The target is a DNA-binding protein from Archaea, or possibly a single domain of one. The site in question is mostly helical, with hydrophobic side chains lying beside polar and charged ones, and the binder is an 88-residue minibinder.

Target sequence: MSVPQPHQPNDEEARRREAEAAMRQRVLQVVLDSQARQRLMNIRLVKPELATAVENYLISAASSGRINRPLTDEELKQLLLRIQQPKKDFKIERR

Starting binder sequence: SSLEEEFFRRKEELEDSGRDALRLLFETVKEALRKASPEERPAIIEDGRRKALRFAEQSRRNGNLSSRARRNIIAALEVLLRILARAQ

Folding the sequences together gives this model.
């Protein structure tokens, strides 16, 4: 049986989040070239929800074997354009 | 406006990814302010200001940027901060 966790209630959560963040960074280093990584880092500073959406997509694609080589900066720009165009729903339920 | 033109002119002196990021910040803040209630506007502007200053600080730490490039980033961010303040 595992030993009890430290007496700090969120210590286990903090370590889990650190490990998850480290894993995400390792994946992003593999699936993006250096310029693409810089672009994503810059985007995270200014619009973190967009960066998270892109990271989630990339991590999922990497996990399913859909990324065969690192994306170039231009490929990341194209992905960002696709993600930034999701609001094509003009149907307003409240008229 | 002429302030927006000045912002875009200064950002032309940045690396491509930096230019895109500052443009995205500007557009995101403008859109957020357009939709915001009067009560929400100060928080949106402060958030935009914080992001701009953090971007400048991280760019200075990279060590890959010349002193001129860092000054241009700061100048572009100062223009952005003026735009955000006027939108208030």
């Amino acid at each position: 049986m595992s030993v009890p966790q430290p007496h700090q209630p969120n210590d286990e959560e903090a370590r889990r989040r650190e490990a998850e963040a480290a894993m995400r960074q390792r994946v992003l280093q593999v699936v993006l070239d250096s310029q693409a990584r810089q672009r994503l880092m810059n985007i995270r500073l200014v619009k973190p929800e967009l960066a998270t959406a892109v990271e989630n997509y990339l991590i999922s694609a990497a996990s399913s074997g859909r990324i065969n080589r690192p994306l170039t900066d231009e490929e990341l720009k194209q992905l960002l354009l696709r993600i930034q165009q999701p609001k094509k729903d003009f149907k307003i339920e409240r008229r | 406006s002429s302030l927006e033109e000045e912002f875009f002119r200064r950002k032309e002196e940045l690396e491509d990814s930096g230019r895109d990021a500052l443009r995205l910040l500007f557009e995101t803040v403008k859109e957020a302010l357009r939709k915001a209630s009067p009560e929400e506007r100060p928080a949106i502007i402060e958030d935009g200001r914080r992001k701009a200053l953090r971007f400048a600080e991280q760019s200075r730490r990279n060590g890959n940027l010349s002193s001129r490039a860092r000054r241009n980033i700061i100048a572009a961010l100062e223009v952005l901060l003026r735009i955000l303040a006027r939108a208030q």

On the charged side of the site, the binder's Asp16 forms salt bridges with the target's Arg39 and Lys77. Binder Asp20 also pairs with Arg39, and binder Ser17 and Ala21 meet target Asn42. On the hydrophobic side, binder Leu24, Leu25 and Lys51 gather around target Val46, while binder Phe55 and Gln58 rest against target Leu45.

All structures and outcomes described here are computed predictions, plausible but not verified by measurement. Each variant is compared with the parent sequence, meaning the best design up to that point.

## Variant 1: p.Leu25Ser

The replacement p.Leu25Ser, in the binder's second helix, is predicted to strongly disfavor binding. In the parent, Leu25 lies against the target's Val46. With serine there, the binder cannot be placed reliably on the target, so there are no new contacts to interpret. A small polar side chain is probably a poor partner for valine's methyl groups. Leucine stays.

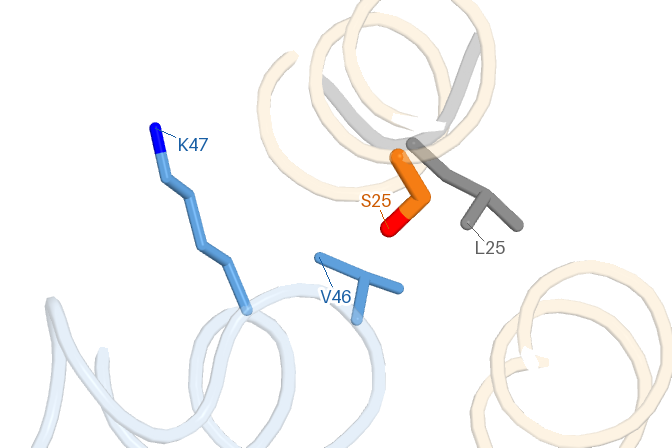
The p.Leu25Ser variant laid onto the parent's pose, with the old side chain in gray, the new one in orange, and target Val46 and Lys47 in blue. Each close-up shows one of several predicted models, with close polar atoms joined by dashes; some don't hold up in repeat predictions, and the text doesn't count them.

## Variant 2: p.Glu13Ala and p.Gly18Val

Together, p.Glu13Ala and p.Gly18Val stabilize the modelled complex. Glu13, in the binder's first helix, has no lasting contact with the target, whereas alanine just grazes target Gln35 and Arg39. Position 18, in the second helix, only brushes target Asn42 as either glycine or valine. Elsewhere, binder Phe55 loses its contact with Asn42.

These contacts hardly explain the gain. Replacing a flexible glycine may steady the second helix, and alanine suits helices well, but neither replacement can be credited separately. Both are carried forward.

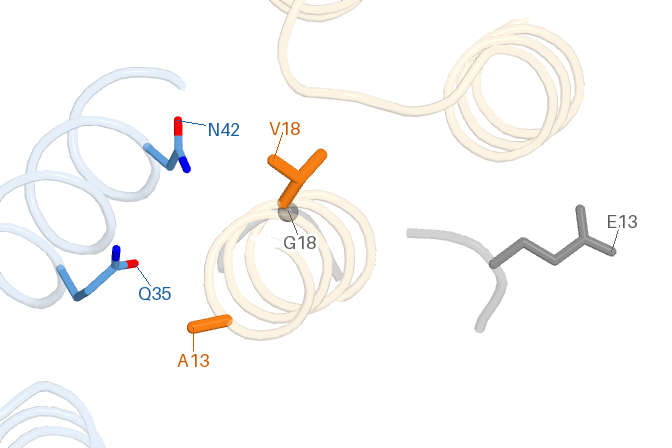
The replacements p.Glu13Ala and p.Gly18Val with target Gln35 and Asn42, the old binder laid onto the new pose.

## Variant 3: p.Gln58Val

In predicted binding, the p.Gln58Val variant outperforms the parent sequence. Position 58 sits in the binder's third helix, and both glutamine and valine lean on the target's Leu45. The partner is the same, so the difference probably lies in the chemistry: glutamine brings a flexible chain and a polar amide to a greasy surface, while valine offers compact hydrocarbon. Val58 joins the parent sequence.

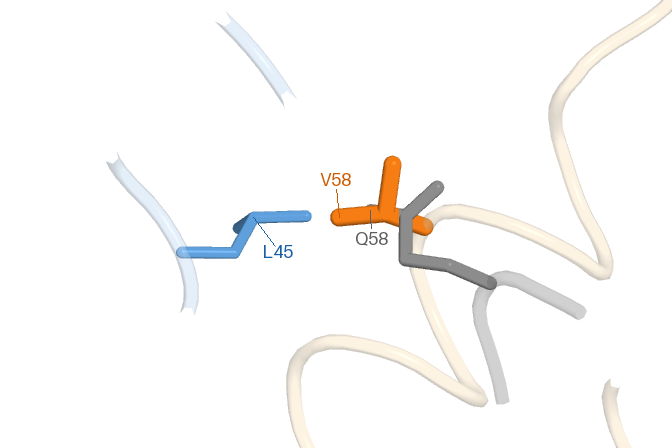
The replacement p.Gln58Val beside target Leu45.

## Variant 4: p.Val58Gly

The p.Val58Gly variant is expected to bind far less tightly than the parent sequence. Valine covers part of target Leu45, but glycine has no side chain and keeps no consistent contact with the target. The lost hydrophobic contact is a likely cause, and glycine may also loosen the binder's third helix. Val58 is kept.

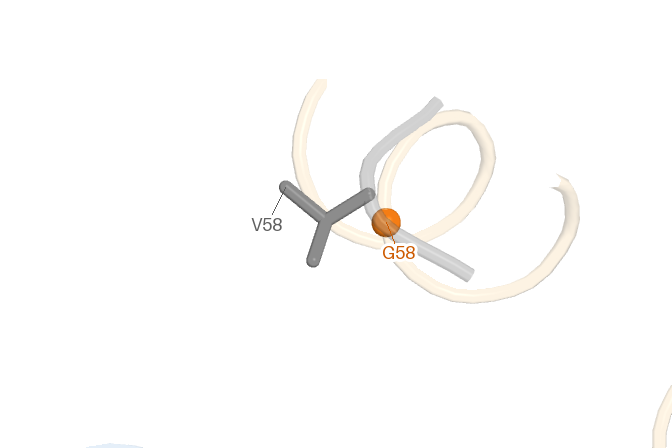
The replacement p.Val58Gly, with the old binder laid onto the new pose and no target residue near enough to draw.

## Variant 5: p.Val18Ala and p.Val29Ala

Let's talk about p.Val18Ala and p.Val29Ala, both in the binder's second helix. The pair hurts predicted binding. Position 18 skims target Asn42 before and after, and position 29 has no regular target partner in either form, so the contacts leave the result unexplained. Trimming the valines might weaken the binder's own packing, though either replacement could be responsible. Neither is adopted.

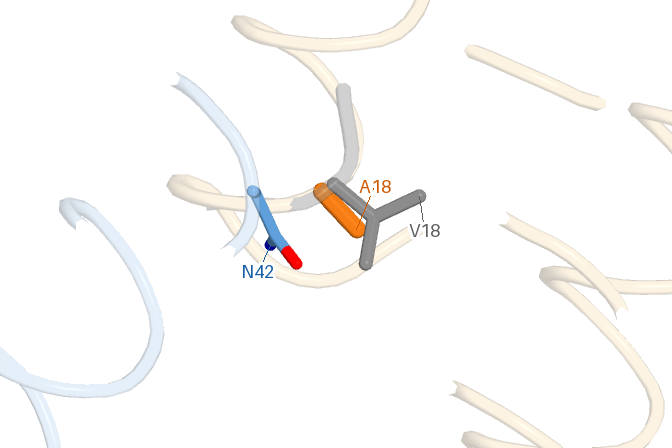
The replacement p.Val18Ala beside target Asn42.

## Variant 6: p.Lys51Ile

In the binder's third helix, p.Lys51Ile strongly disfavors binding in the model. Lys51 both rests against target Val46 and donates a hydrogen bond to that residue's backbone. Isoleucine preserves the nonpolar contact, but its side chain has nothing to donate. This suggests that the hydrogen bond matters a great deal, perhaps by fixing the binder's position over the hydrophobic patch. The parent keeps Lys51.

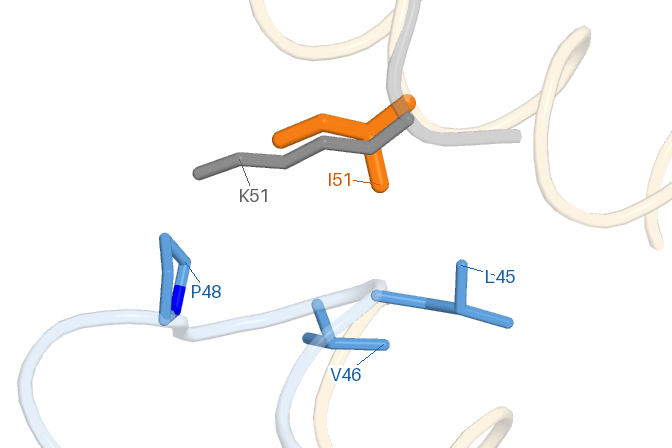
The replacement p.Lys51Ile with target Leu45, Val46 and Pro48.

## Variant 7: p.Lys11Leu

The computed outcome of p.Lys11Leu is a more stable complex. Neither lysine nor leucine at this position in the binder's first helix makes sustained contact with the target. The visible change comes elsewhere, as binder Ala21 now settles against target Val46. The effect is therefore probably indirect: leucine may improve how the binder's helices fit together and so adjust the surface they present. Leu11 is carried forward.

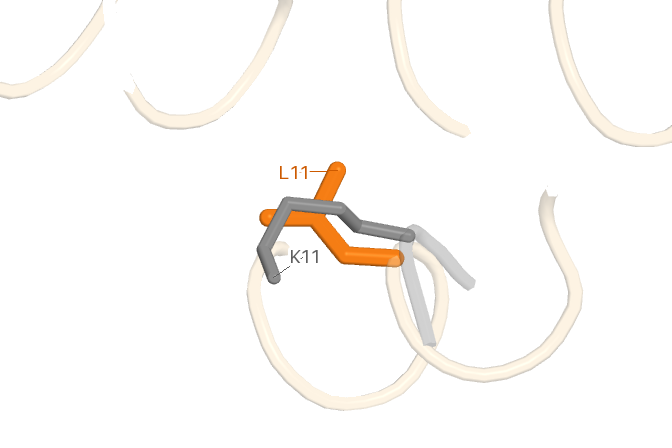
The replacement p.Lys11Leu, with no target residue close enough to show.

## Variant 8: p.Leu25Met

Predicted binding of the p.Leu25Met variant roughly parallels that of the parent sequence. Methionine sits against target Val46 as leucine does. The two are hydrophobic and similar in size, so this position seems to tolerate a change of shape that preserves nonpolar bulk, which serine does not. With no clear gain, Leu25 remains.

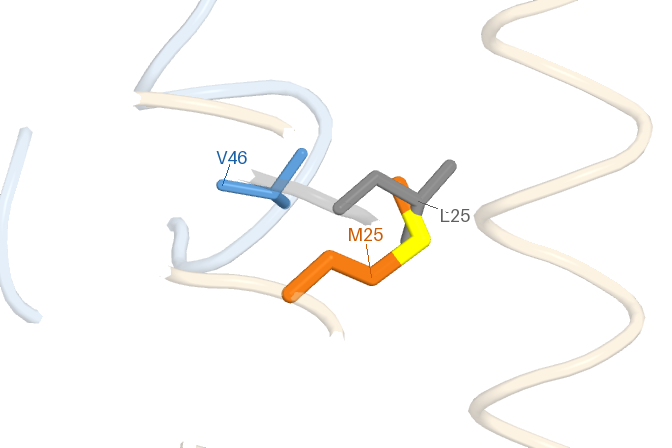
The replacement p.Leu25Met beside target Val46.

## Variant 9: p.Phe8Met

The p.Phe8Met variant is expected to bind about as well as the parent sequence. Position 8 lies in the binder's first helix, and neither side chain engages the target in a lasting way. Exchanging one large hydrophobic residue for another here plausibly leaves the binding surface alone. The parent is unchanged.

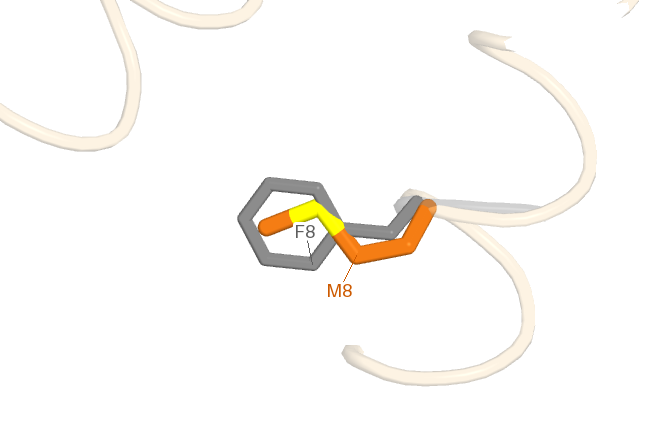
The replacement p.Phe8Met, with no target residue within drawing distance.

## Variant 10: p.Lys51Leu

Consider p.Lys51Leu, which hurts predicted binding badly. Leucine gives up lysine's hydrogen bond to the backbone of target Val46 and makes only glancing contact with Leu45 and Val46. Farther off, binder Asp16 loses its salt bridge to target Arg39 and is no longer near the like-charged target Asp73.

Leucine and isoleucine both lack lysine's amino group and both fare poorly, which strengthens the inference that the hydrogen bond anchors the interface. Lys51 stays.

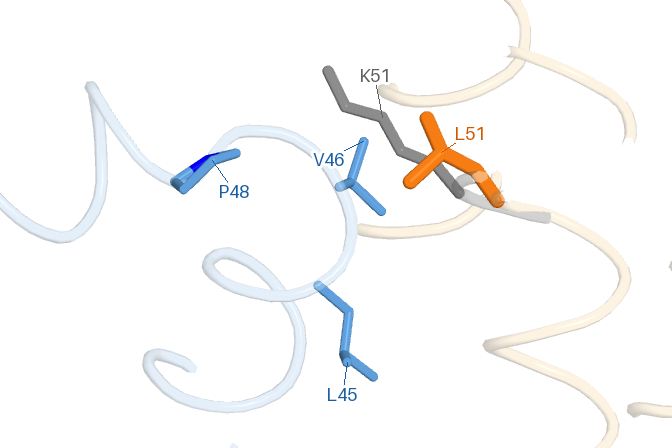
The replacement p.Lys51Leu with target Leu45, Val46 and Pro48.

## Variant 11: p.Leu25Ala and p.Phe55Met

Combining p.Leu25Ala and p.Phe55Met on the binding face is predicted to disfavor binding. Alanine still meets target Val46, although it has less surface to offer than leucine. In the current parent, Phe55 in the third helix spans target Asn42, Leu45 and Val46, and methionine keeps Leu45 and Val46 but misses Asn42. Binder Ala21 also slips off Val46.

Thinner coverage of the patch could account for the decline, but the cost cannot be divided between the replacements. Both are set aside.

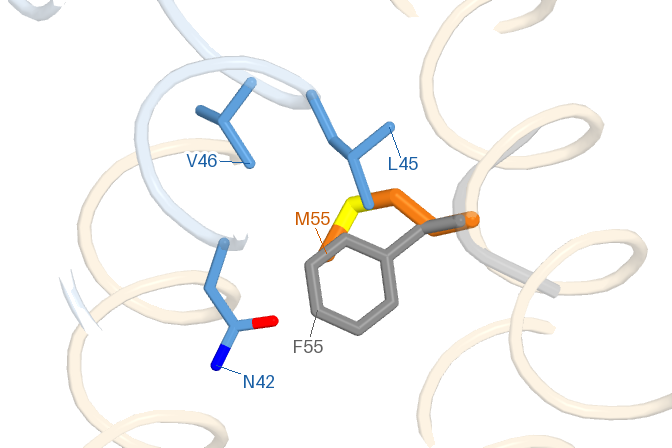
The replacement p.Phe55Met with target Asn42, Leu45 and Val46.

## Variant 12: p.Phe55Leu

On its own, p.Phe55Leu destabilizes the modelled complex. Like methionine, leucine reaches target Leu45 and Val46 but not Asn42, and binder Ala21 again parts from Val46. Here the loss can be traced to position 55. Being hydrophobic is apparently not enough, and the broad aromatic ring probably fills this space better than an aliphatic chain. Phe55 is retained.

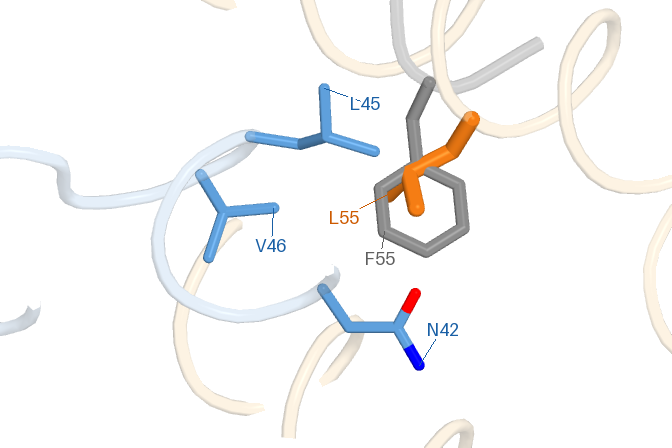
The replacement p.Phe55Leu with target Asn42, Leu45 and Val46.

## Variant 13: p.Leu24Asn and p.Val58Phe

The variant carrying p.Leu24Asn and p.Val58Phe falls far short of the parent sequence in predicted binding. Leu24, in the binder's second helix, nestles among target Ile43, Val46 and Lys47, whereas asparagine scarcely reaches Lys47. Phenylalanine at position 58 keeps target Leu45 and adds Met41. Binder Arg54 gains a hydrogen bond to the backbone of Leu45, while binder Ala21 loses touch with Val46.

Losing leucine's hydrophobic fit is a plausible cause, but the bulky new ring might also shift the binder, and this variant cannot separate the two. Neither replacement is kept.

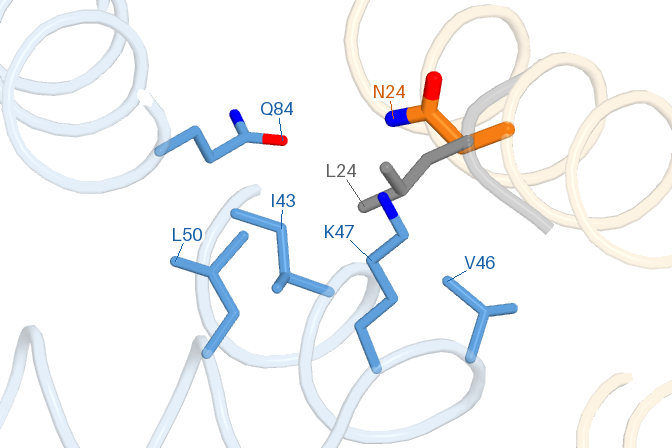
The replacement p.Leu24Asn with target Ile43, Val46, Lys47, Leu50 and Gln84.

## Variant 14: p.Asp16Ser

The model suggests that the p.Asp16Ser variant should bind about as tightly as the parent sequence. Asp16, in the binder's second helix, forms salt bridges with target Arg39 and Lys77 but also sits near the negative target Asp73. Serine makes a hydrogen bond to Arg39 instead. That bond, along with relief from charge repulsion, may offset the lost attraction. Asp16 stays in the parent.

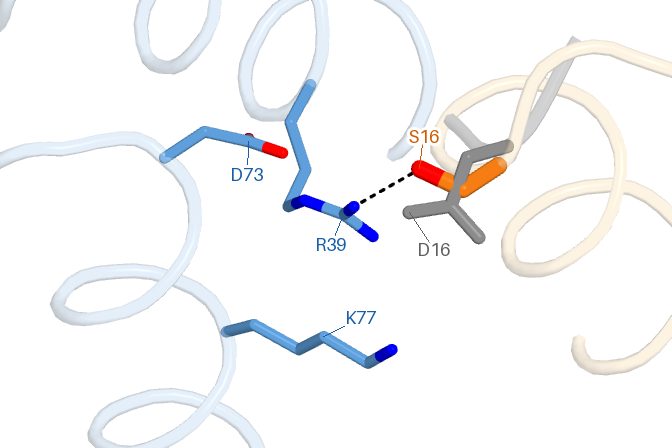
The replacement p.Asp16Ser with target Arg39, Asp73 and Lys77.

## Variant 15: p.Leu25Thr and p.Lys51Ile

Now take p.Leu25Thr with p.Lys51Ile, a pairing that greatly hurts predicted binding. Threonine only brushes target Val46, where leucine sits snugly. Isoleucine again touches Val46 without lysine's bond to its backbone, and binder Ala21 loses its own contact with that valine. Since p.Lys51Ile is already very costly alone in an earlier parent, threonine's share is uncertain. Leu25 and Lys51 both remain.

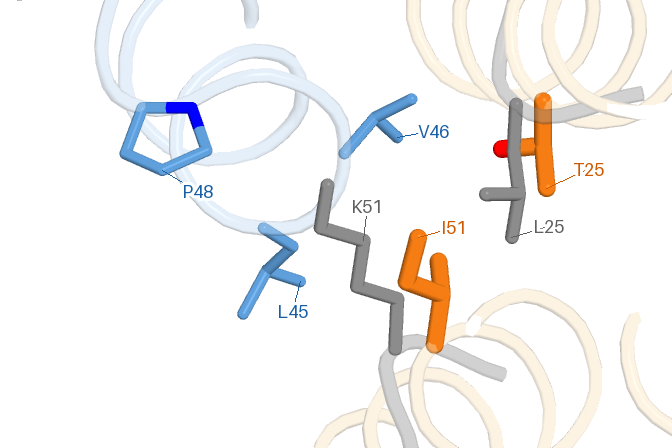
The replacements p.Lys51Ile and p.Leu25Thr with target Leu45, Val46 and Pro48.

## Variant 16: p.Ala21Leu

Within the binder's second helix, p.Ala21Leu is predicted to strongly disfavor binding. Alanine's methyl group tucks against target Asn42 and Val46, but with leucine no trustworthy arrangement of the complex emerges. The likely reason is crowding: where helices approach this closely, a larger side chain can hold them apart. Ala21 is kept.

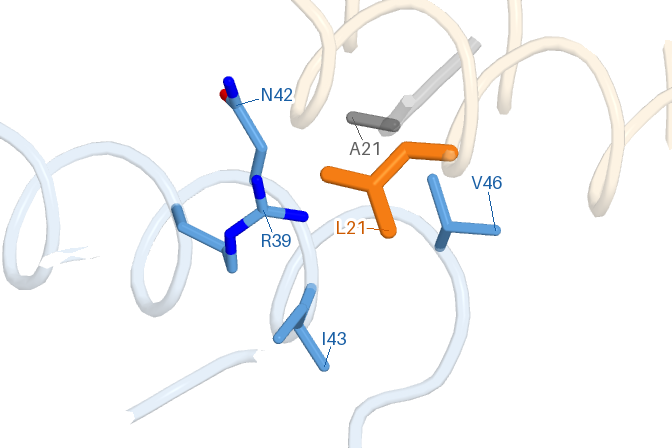
The replacement p.Ala21Leu with target Arg39, Asn42, Ile43 and Val46.

## The resulting design

The best design overall is variant 7, which carries p.Lys11Leu, p.Glu13Ala, p.Gly18Val and p.Gln58Val. It ranks far above the starting binder in predicted binding, and its interface is modelled with confidence.

Final binder sequence: SSLEEEFFRRLEALEDSVRDALRLLFETVKEALRKASPEERPAIIEDGRRKALRFAEVSRRNGNLSSRARRNIIAALEVLLRILARAQ

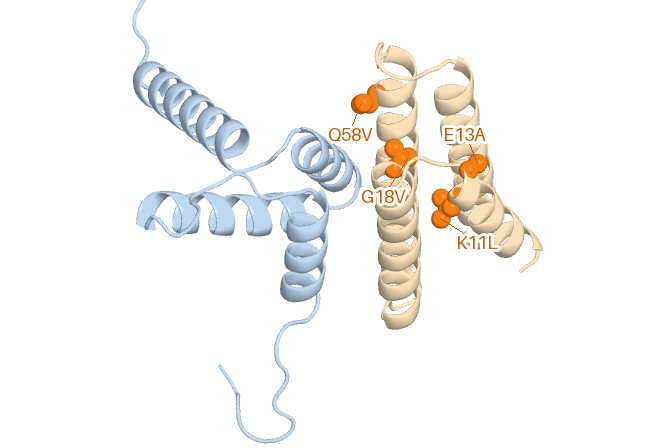
The whole final complex, with the target in pale blue, the binder in pale orange, and side chains that differ from the start as orange spheres.

## What this target wants from a binder

The predictions favor a close hydrophobic fit around the target's Leu45 and Val46, supplied by the binder's second and third helices. On the binder, that means leucine or methionine at 25, phenylalanine at 55, a compact nonpolar residue such as valine at 58, and probably leucine at 24. Position 21 appears to need a small side chain, and position 51 a lysine that can hydrogen bond to the backbone of target Val46.

At the polar edge, binder Asp16, Ser17 and Asp20 complement the region around target Arg39 and Asn42, although serine serves about as well at 16. Residues with little or no target contact also seem to count, with leucine favored at binder position 11, and Ala13 and Val18 favored as a pair.

The predictions argue against bulk at binder position 21, serine at 25, glycine at 58, a smaller aliphatic residue in place of the ring at 55, and a purely hydrophobic substitute for Lys51.